# Replacing residues in an antibody against ribosomal protein bL28

We start with an antibody Fv sitting across strand, loop and helix residues of large ribosomal subunit protein bL28 from Orientia tsutsugamushi. All the structures and binding changes we discuss are computed by a model, and none is measured.

The target sequence: MSRVCELTGVSVQSGHNVSHSQRKTKRKFLPNLQNVSLFSDSLKKAFKFKVVARAIRTLDKVGGLDCYLLSASDKILSKFAIEVKKIIKNNGSKSS

The starting design: VH: EVQLVESGGGLVQPGGSLRLSCAASGFDVYYNRIHWVRQAPGKGLEWVASIHLFYDDTYYADSVKGRFTISADTSKNTAYLQMNSLRAEDTAVYYCARQGVYGELAYWGQGTLVTVSS VL: DIQMTQSPSSLSASVGDRVTITCRASQSIDDLLAWYQQKPGKAPKLLIYSATGLQSGVPSRFSGSRSGTDFTLTISSLQPEDFATYYCQQYGAYPDTFGQGTKVEIK

Co-folded model of the target and the binder:
């Protein structure tokens, strides 16, 4: 059964691919999903997501959950991530 | 590599002013919340202020509200703490820190000492 | 404001001991709590985020747990480099607040 990262859409699989290869491959591990509480600065509230470790590094680089969600395509986000994005957008549109 | 370097600490008389700087590298201060946290000699940690330029918000501890102003300059990738009407109880090492993705204080500078004494 | 009551204020322990430090929040903060280690003359270092998440590069002998508004940092087998002061910090509401600190000393 594959599981999908809520923020990147990446599938996570368990596999035995190494047992069939006679040559070294660059791929060592399939990433696992982690349950994490990611902080929304604009809402001062955390939301729980299942994500791959790569997503955490991406969030750190782009400045956190809000900035990531506002720039990400809805096509790669989970339904929950899309709902959080909407909450963040509504909060920002109230300012001014 | 994320780095934060504080500067501007020193000796100042009560009622005086001082501006601290927090030079950042490895990230944009525009997109990342910066905090100031202080520690009086031999005492615990006290949160002071935070700023997020993208959201255009600032927050202050009650102990400094009205006297301290946090700001940042994206062209220099630097945050500041303007401290006015200084008191003896403001004597502390002042740290700047960058908020991480979990809301925690993930990255810290080395601190700069502010001494308020006559 | 949310008060963080940290205990004990100090403790003495030997290398290899199991050490437990607690923080209690005066109000619900969900899991929005971090633990920091500080050695003399140095900045605090993040150990635990979100009450239970182990920061990258932090040894697995450190762990965090939560029961309601009670939070615990555990060092399963104390090492020489673990003698330091430890702080909890809530970040669920402004102003962010720290516990008073726990100094872990060599016995």
């Amino acid at each position: 059964m594959s599981r999908v990262c809520e923020l990147t859409g990446v599938s996570v699989q368990s596999g035995h691919n190494v047992s069939h290869s006679q040559r070294k491959t660059k791929r060592k591990f399939l990433p696992n999903l982690q349950n994490v509480s990611l902080f929304s600065d604009s809402l001062k509230k955390a939301f729980k997501f299942k994500v791959v470790a790569r997503a955490i590094r991406t969030l750190d680089k782009v400045g956190g959950l809000d900035c990531y969600l506002l720039s990400a395509s809805d096509k790669i986000l989970s339904k929950f991530a899309i709902e959080v994005k909407k909450i963040i957008k509504n909060n920002g549109s109230k300012s001014s | 590599e994320v780095q934060l370097v504080e500067s501007g600490g020193g000796l100042v008389q009560p009622g005086g002013s001082l501006r601290l700087s927090c030079a950042a590298s490895g990230f944009d201060v525009y997109y990342n919340r910066i905090h100031w946290v202080r520690q009086a000699p031999g005492k615990g940690l006290e949160w002071v202020a935070s700023i997020h330029l993208f959201y255009d918000d600032t927050y202050y501890a009650d102990s400094v509200k009205g006297r301290f102003t946090i700001s940042a300059d994206t062209s220099k990738n630097t945050a500041y703490l303007q401290m006015n009407s200084l008191r003896a109880e403001d004597t502390a090492v002042y740290y700047c820190a960058r908020q991480g993705v979990y809301g925690e204080l993930a990255y810290w500078g080395q601190g700069t000492l502010v001494t308020v004494s006559s | 404001d949310i008060q963080m009551t940290q205990s004990p204020s100090s403790l003495s322990a030997s290398v290899g001991d199991r050490v437990t430090i607690t923080c209690r929040a005066s109000q619900s903060i969900d899991d929005l709590l971090a633990w920091y280690q500080q050695k003399p003359g140095k900045a605090p270092k993040l150990l635990i985020y979100s009450a239970t998440g182990l920061q990258s590069g932090v040894p697995s002998r450190f762990s965090g747990s939560r029961s309601g508004t009670d939070f615990t940092l555990t060092i399963s087998s104390l090492q020489p480099e673990d003698f330091a002061t430890y702080y909890c910090q809530q970040y669920g509401a402004y102003p962010d607040t720290f516990g008073q600190g726990t100094k872990v000393e060599i016995k």

Numbering runs sequentially along each chain, without an antibody scheme. Antibody residues carry VH or VL, and all others belong to the target.

In CDR-H3, VH Val101 pairs its backbone with target Phe39 and, together with VH Tyr102, covers a hydrophobic patch around Leu38. Salt bridges join VH Arg33 to Asp41, VH Arg98 to Asp60, and VL Asp96 to Lys44. We compare each candidate with its parent, the best design up to that point.

## VL alanine 93 to proline

We check this replacement in silico, and it looks like a large downgrade. VL Ala93 only grazes target Lys44, and the candidate cannot be placed reliably. Proline restricts the backbone and may distort CDR-L3, but we have no contacts to confirm that.

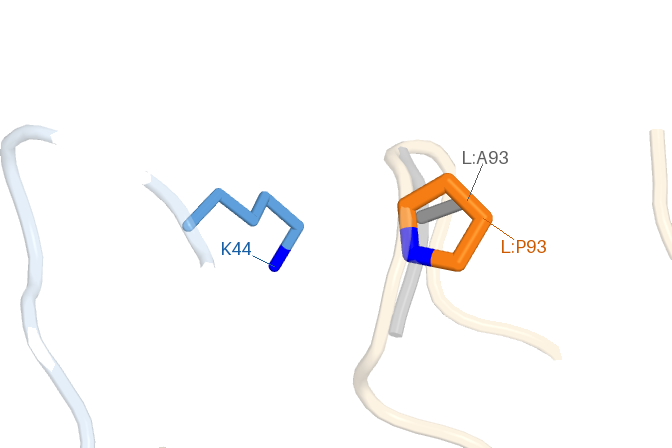
VL alanine 93 to proline is overlaid on the parent's pose near Lys44, with the old side chain gray, the new one orange and target residues blue. Only one of the repeated predictions is pictured each time, with dashes for its possible hydrogen bonds; the discussion ignores those that don't recur across predictions.

## VH asparagine 32 to aspartate

This candidate is predicted to engage the target less tightly than the parent. Faint contacts shift from Asp60 and Gly63 to Gly63 and Gly64. Elsewhere, VH Tyr55 loses contact with Asp41, and VH Asp57 comes close to that like charge. Another acid probably suits this acidic surface poorly.

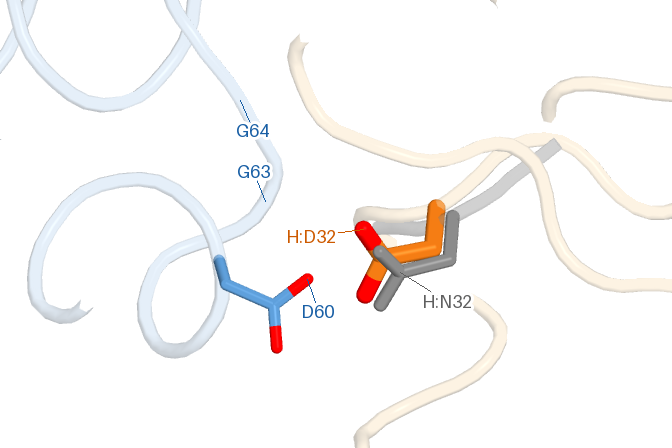
VH asparagine 32 to aspartate appears with target Asp60, Gly63 and Gly64.

## VH arginine 98 to asparagine

The computed verdict here is strongly detrimental. VH Arg98 forms a salt bridge with Asp60, which a short, neutral asparagine cannot reproduce. The model finds no dependable placement for the candidate.

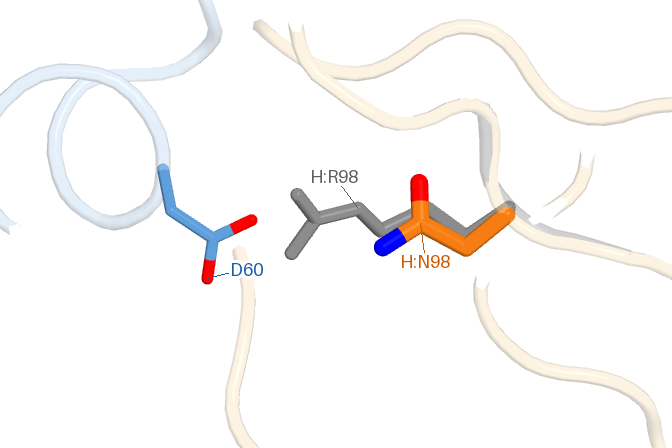
VH arginine 98 to asparagine is overlaid on the parent's pose beside target Asp60.

## VH arginine 98 to tyrosine

With tyrosine here, the antibody falls far short of the parent in predicted binding. Again the pose is uncertain. Tyrosine offers bulk and a hydroxyl, but those apparently cannot stand in for a positive charge facing Asp60.

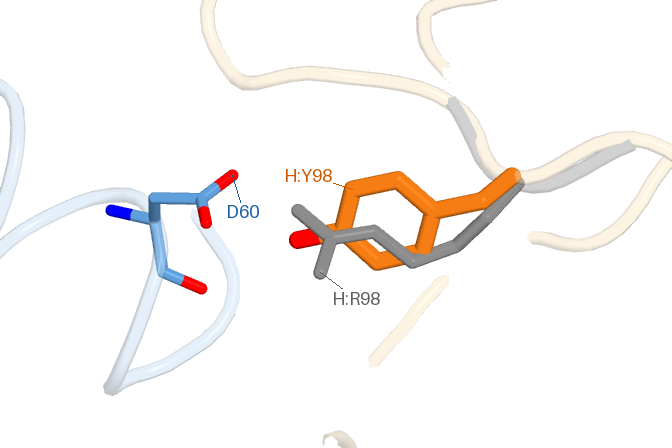
VH arginine 98 to tyrosine is laid onto the parent's pose near target Asp60.

## VH arginine 98 to glycine

Checked in silico, glycine looks like a large downgrade too. The side chain that reaches Asp60 is gone, and no convincing pose emerges. Three very different replacements all remove the charge, which suggests that the salt bridge matters, so arginine stays.

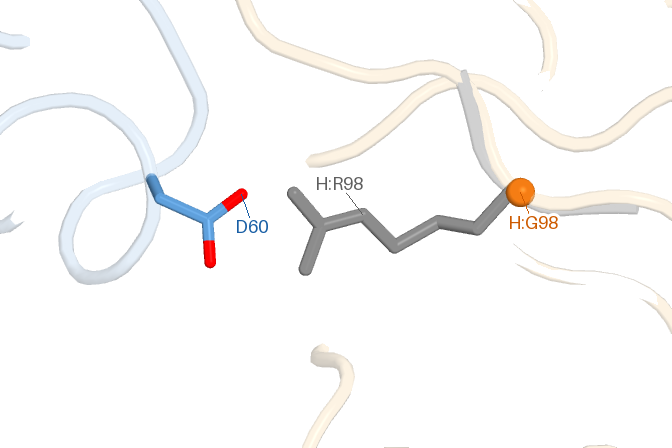
VH arginine 98 to glycine is superimposed on the parent's pose with target Asp60.

## VL aspartate 96 to glutamate

The antibody bearing this replacement is predicted to bind more tightly than the parent. Both acids form a salt bridge with Lys44, so the pairing alone doesn't explain the gain. Glutamate's extra methylene may let the charges meet more comfortably. We carry it forward.

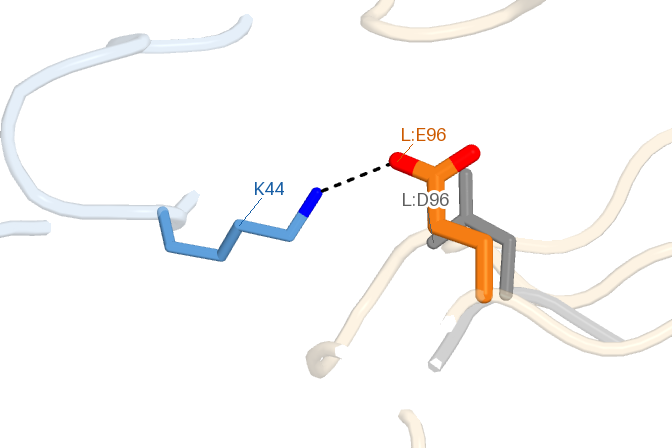
VL aspartate 96 to glutamate appears with target Lys44.

## VH tyrosine 55 to tryptophan

The model's verdict on this candidate is beneficial. Like tyrosine, tryptophan rests against Ser42 and Asp66 and hydrogen-bonds to Asp66, but it also reaches the helical residues Leu70 and Ile88. The larger ring plausibly buries more hydrophobic surface while still offering a hydrogen-bond donor. This becomes the parent.

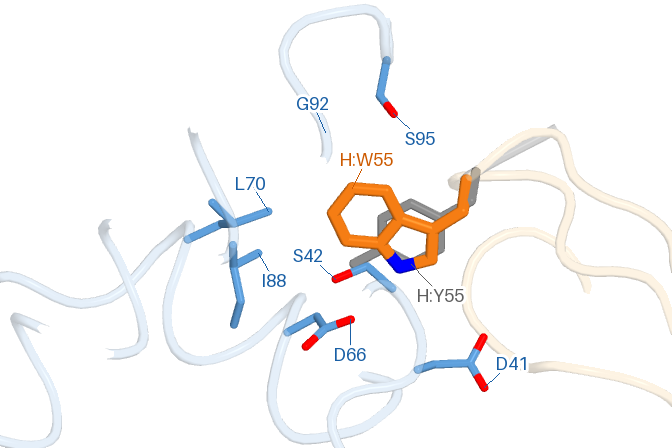
VH tyrosine 55 to tryptophan is drawn among target residues including Ser42, Asp66, Leu70 and Ile88.

## VH aspartate 57 to histidine

Here the candidate outperforms the parent in predicted binding. VH Asp57 has no consistent target contact, and histidine only brushes Ser42 and Ser95. Elsewhere, VH Trp55 gains packing against Gly92, VH Gln99 against Phe39 and VH Tyr107 against Asp60, while VL Asp31 loses its hydrogen bond to Ser37.

The benefit may therefore be indirect, with one less negative charge letting the antibody settle against an acidic region. We keep the histidine.

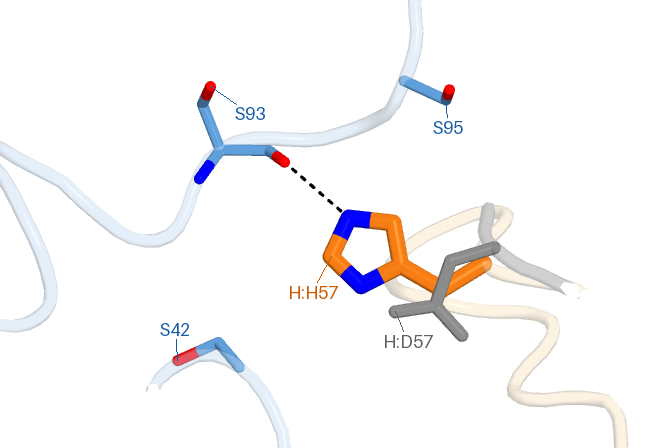
VH aspartate 57 to histidine appears with target Ser42, Ser93 and Ser95.

## VH asparagine 32 to histidine

In silico, this one looks like a wash. Where asparagine skims Asp60 and Gly63, histidine lies against Gly63 and hydrogen-bonds to the Lys61 backbone. The position seems to accept a largely neutral residue more readily than an acid, but the added contacts bring no clear gain, and the parent stands.

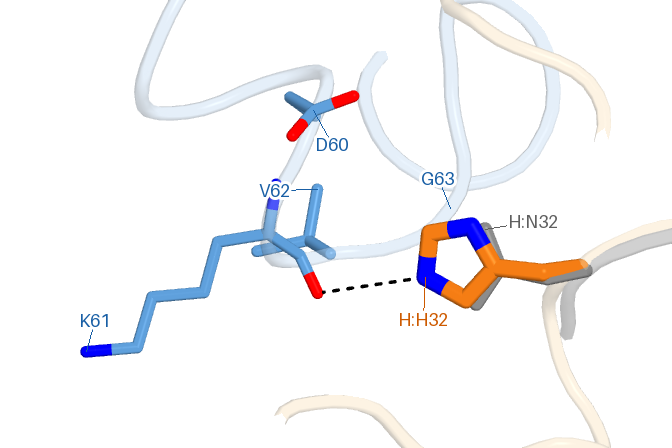
VH asparagine 32 to histidine is drawn beside target Asp60, Lys61, Val62 and Gly63.

## VH phenylalanine 54 to tyrosine

This candidate is expected to hold the target about as tightly as the parent does. Either ring lies against Leu70 and Lys94, and the added hydroxyl gains no hydrogen bond to the target. We stay with phenylalanine.

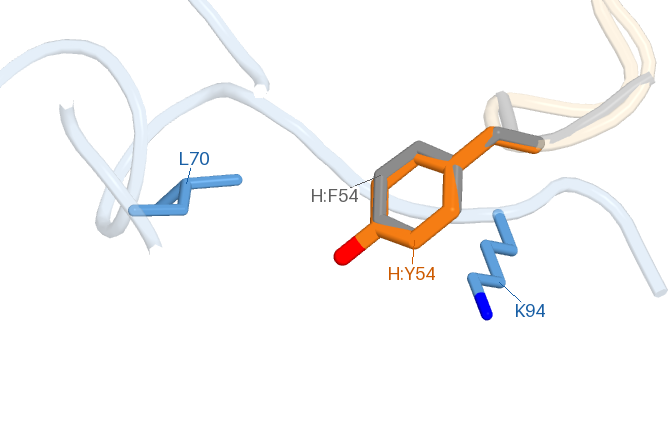
VH phenylalanine 54 to tyrosine appears with target Leu70 and Lys94.

## VL tyrosine 91 to phenylalanine

The computed verdict is inconsequential. The hydrogen bond to Lys44 comes from this residue's backbone, so it survives without the hydroxyl. Phenylalanine adds contact with Phe39, and VL Asp31 regains its bond to Ser37, but VH Val101 loses contact with Leu38. These shifts may cancel, and tyrosine stays.

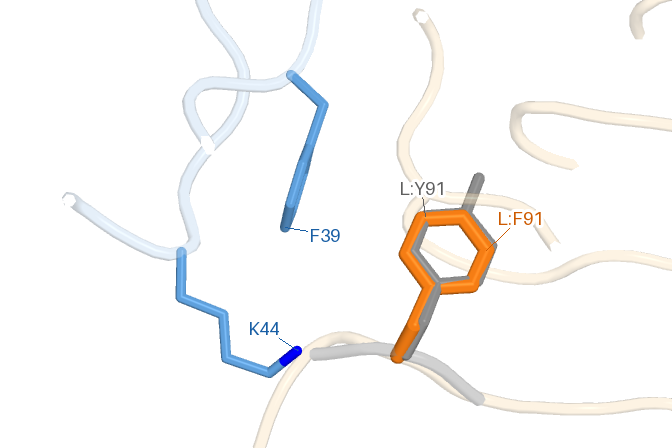
VL tyrosine 91 to phenylalanine is drawn with target Phe39 and Lys44.

## VL leucine 32 to methionine

Carrying methionine, the antibody roughly matches the parent in modelled binding. It keeps leucine's contact with Phe39 and extends to Ala46, while the bond from VL Asp31 to Ser37 returns. Either hydrophobic side chain seems adequate, so we retain leucine.

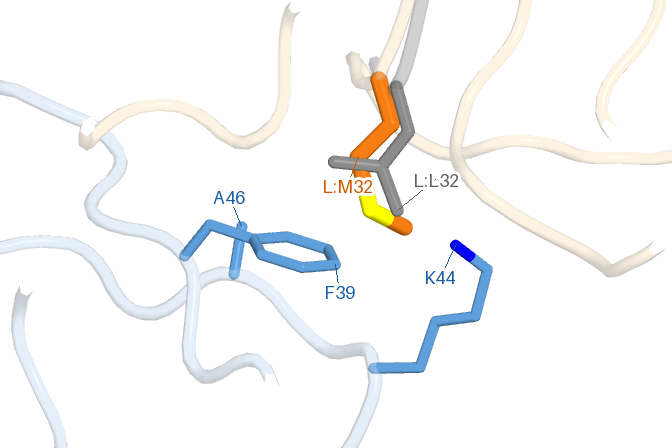
VL leucine 32 to methionine appears with target Phe39, Lys44 and Ala46.

## VH glycine 103 to proline

We check this candidate in silico and see a large downgrade. Proline presses against Phe39, which glycine hardly reaches, and VH Tyr102 gains contact with Ile56. However, VH Gln99 comes off Phe39, and Lys44 loses both its hydrogen bond with VL Tyr91 and its salt bridge with VL Glu96.

A stiffer CDR-H3 may shift how both chains meet the target, costing more than the local packing returns. Glycine stays.

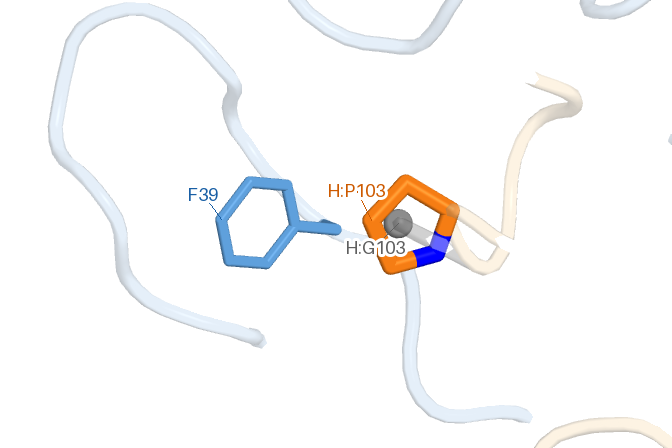
VH glycine 103 to proline is drawn beside target Phe39.

## VL glycine 92 to asparagine

With this replacement, predicted binding is about as tight as the parent's. Both residues make only glancing contact with Lys44, so the new amide appears to have little to do. We leave it behind.

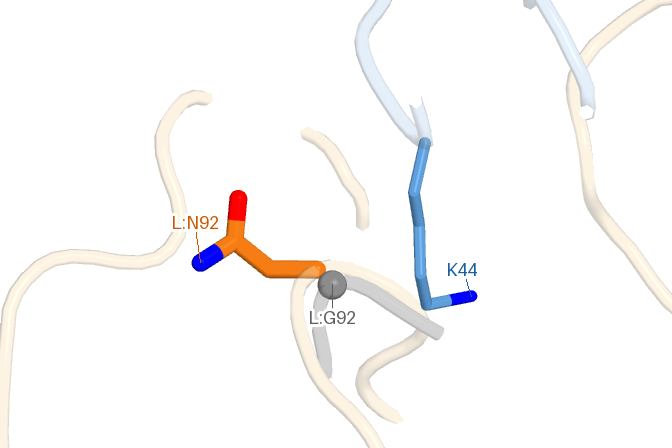
VL glycine 92 to asparagine appears near target Lys44.

## VL serine 50 to threonine

The model judges this replacement inconsequential. Serine and threonine each just brush Ser37, and the extra methyl group finds no new partner. The parent is unchanged.

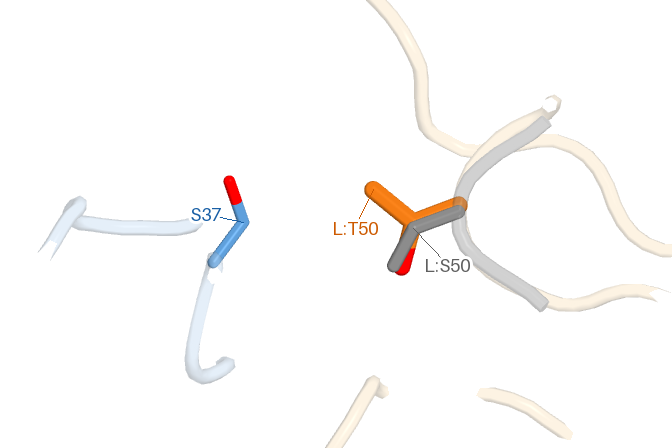
VL serine 50 to threonine is drawn with target Ser37.

## VH histidine 52 to lysine

This candidate comes out about level with the parent in computed binding. Lysine keeps the contact with Asp41 and adds a hydrogen bond to the Gly63 backbone, though it forms no salt bridge. VH Phe54 gains contact with Cys67, while VH Tyr107 loses its packing against Asp60. The trade appears even, and histidine stays.

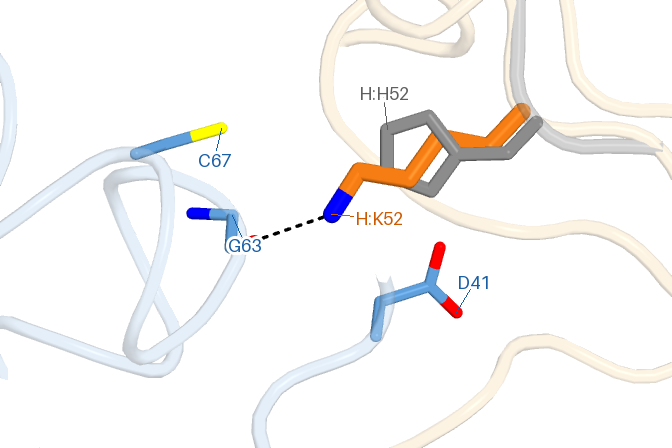
VH histidine 52 to lysine appears with target Asp41, Gly63 and Cys67.

## VH tyrosine 102 to phenylalanine

Checked in silico, this looks like a wash. The ring stays against Leu38 and exchanges Val36 for Ile56, one hydrophobic neighbor for another. The hydroxyl seems dispensable, but with nothing gained we keep tyrosine.

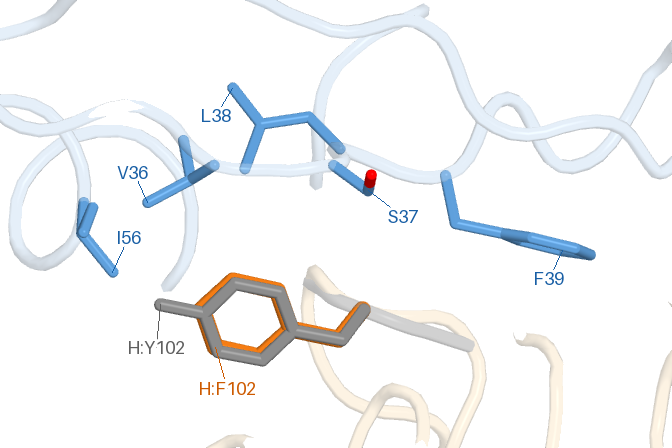
VH tyrosine 102 to phenylalanine is drawn among target residues including Val36, Leu38 and Ile56.

## The resulting design and what the target wants

Our best design combines VL aspartate 96 to glutamate, VH tyrosine 55 to tryptophan and VH aspartate 57 to histidine. It is predicted to bind far better than the start, with a confidently modelled interface.

Its sequence: VH: EVQLVESGGGLVQPGGSLRLSCAASGFDVYYNRIHWVRQAPGKGLEWVASIHLFWDHTYYADSVKGRFTISADTSKNTAYLQMNSLRAEDTAVYYCARQGVYGELAYWGQGTLVTVSS VL: DIQMTQSPSSLSASVGDRVTITCRASQSIDDLLAWYQQKPGKAPKLLIYSATGLQSGVPSRFSGSRSGTDFTLTISSLQPEDFATYYCQQYGAYPETFGQGTKVEIK

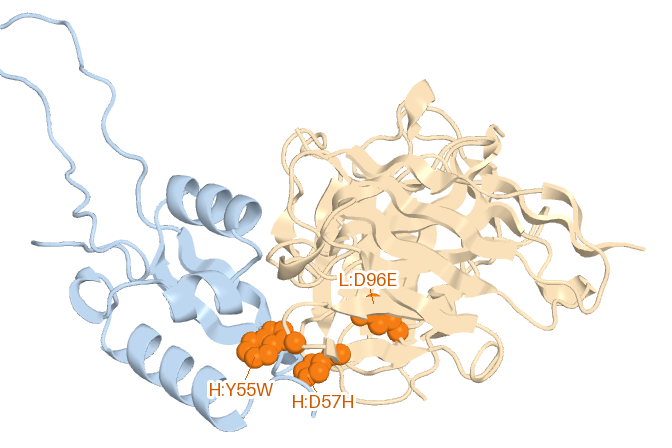
The whole final complex shows the target in pale blue and the antibody in pale orange, with side chains that differ from the start as orange spheres.

The predictions favor an opposite charge for each of three target residues: VH Arg98 for Asp60, VL Glu96 for Lys44, and VH Arg33, which we never vary, for Asp41. They also favor a large aromatic, VH Trp55, that reaches Leu70 and Ile88 while hydrogen-bonding to Asp66, and histidine over aspartate at VH 57.

Around Leu38 and Phe39, the modelled interface uses hydrophobic side chains: valine at VH 101, either tested aromatic at VH 102, and leucine or methionine at VL 32. Extra contacts alone do not reliably improve predicted binding. The predictions advise against giving up VH Arg98, placing aspartate at VH 32, or putting proline at VL 93 or VH 103.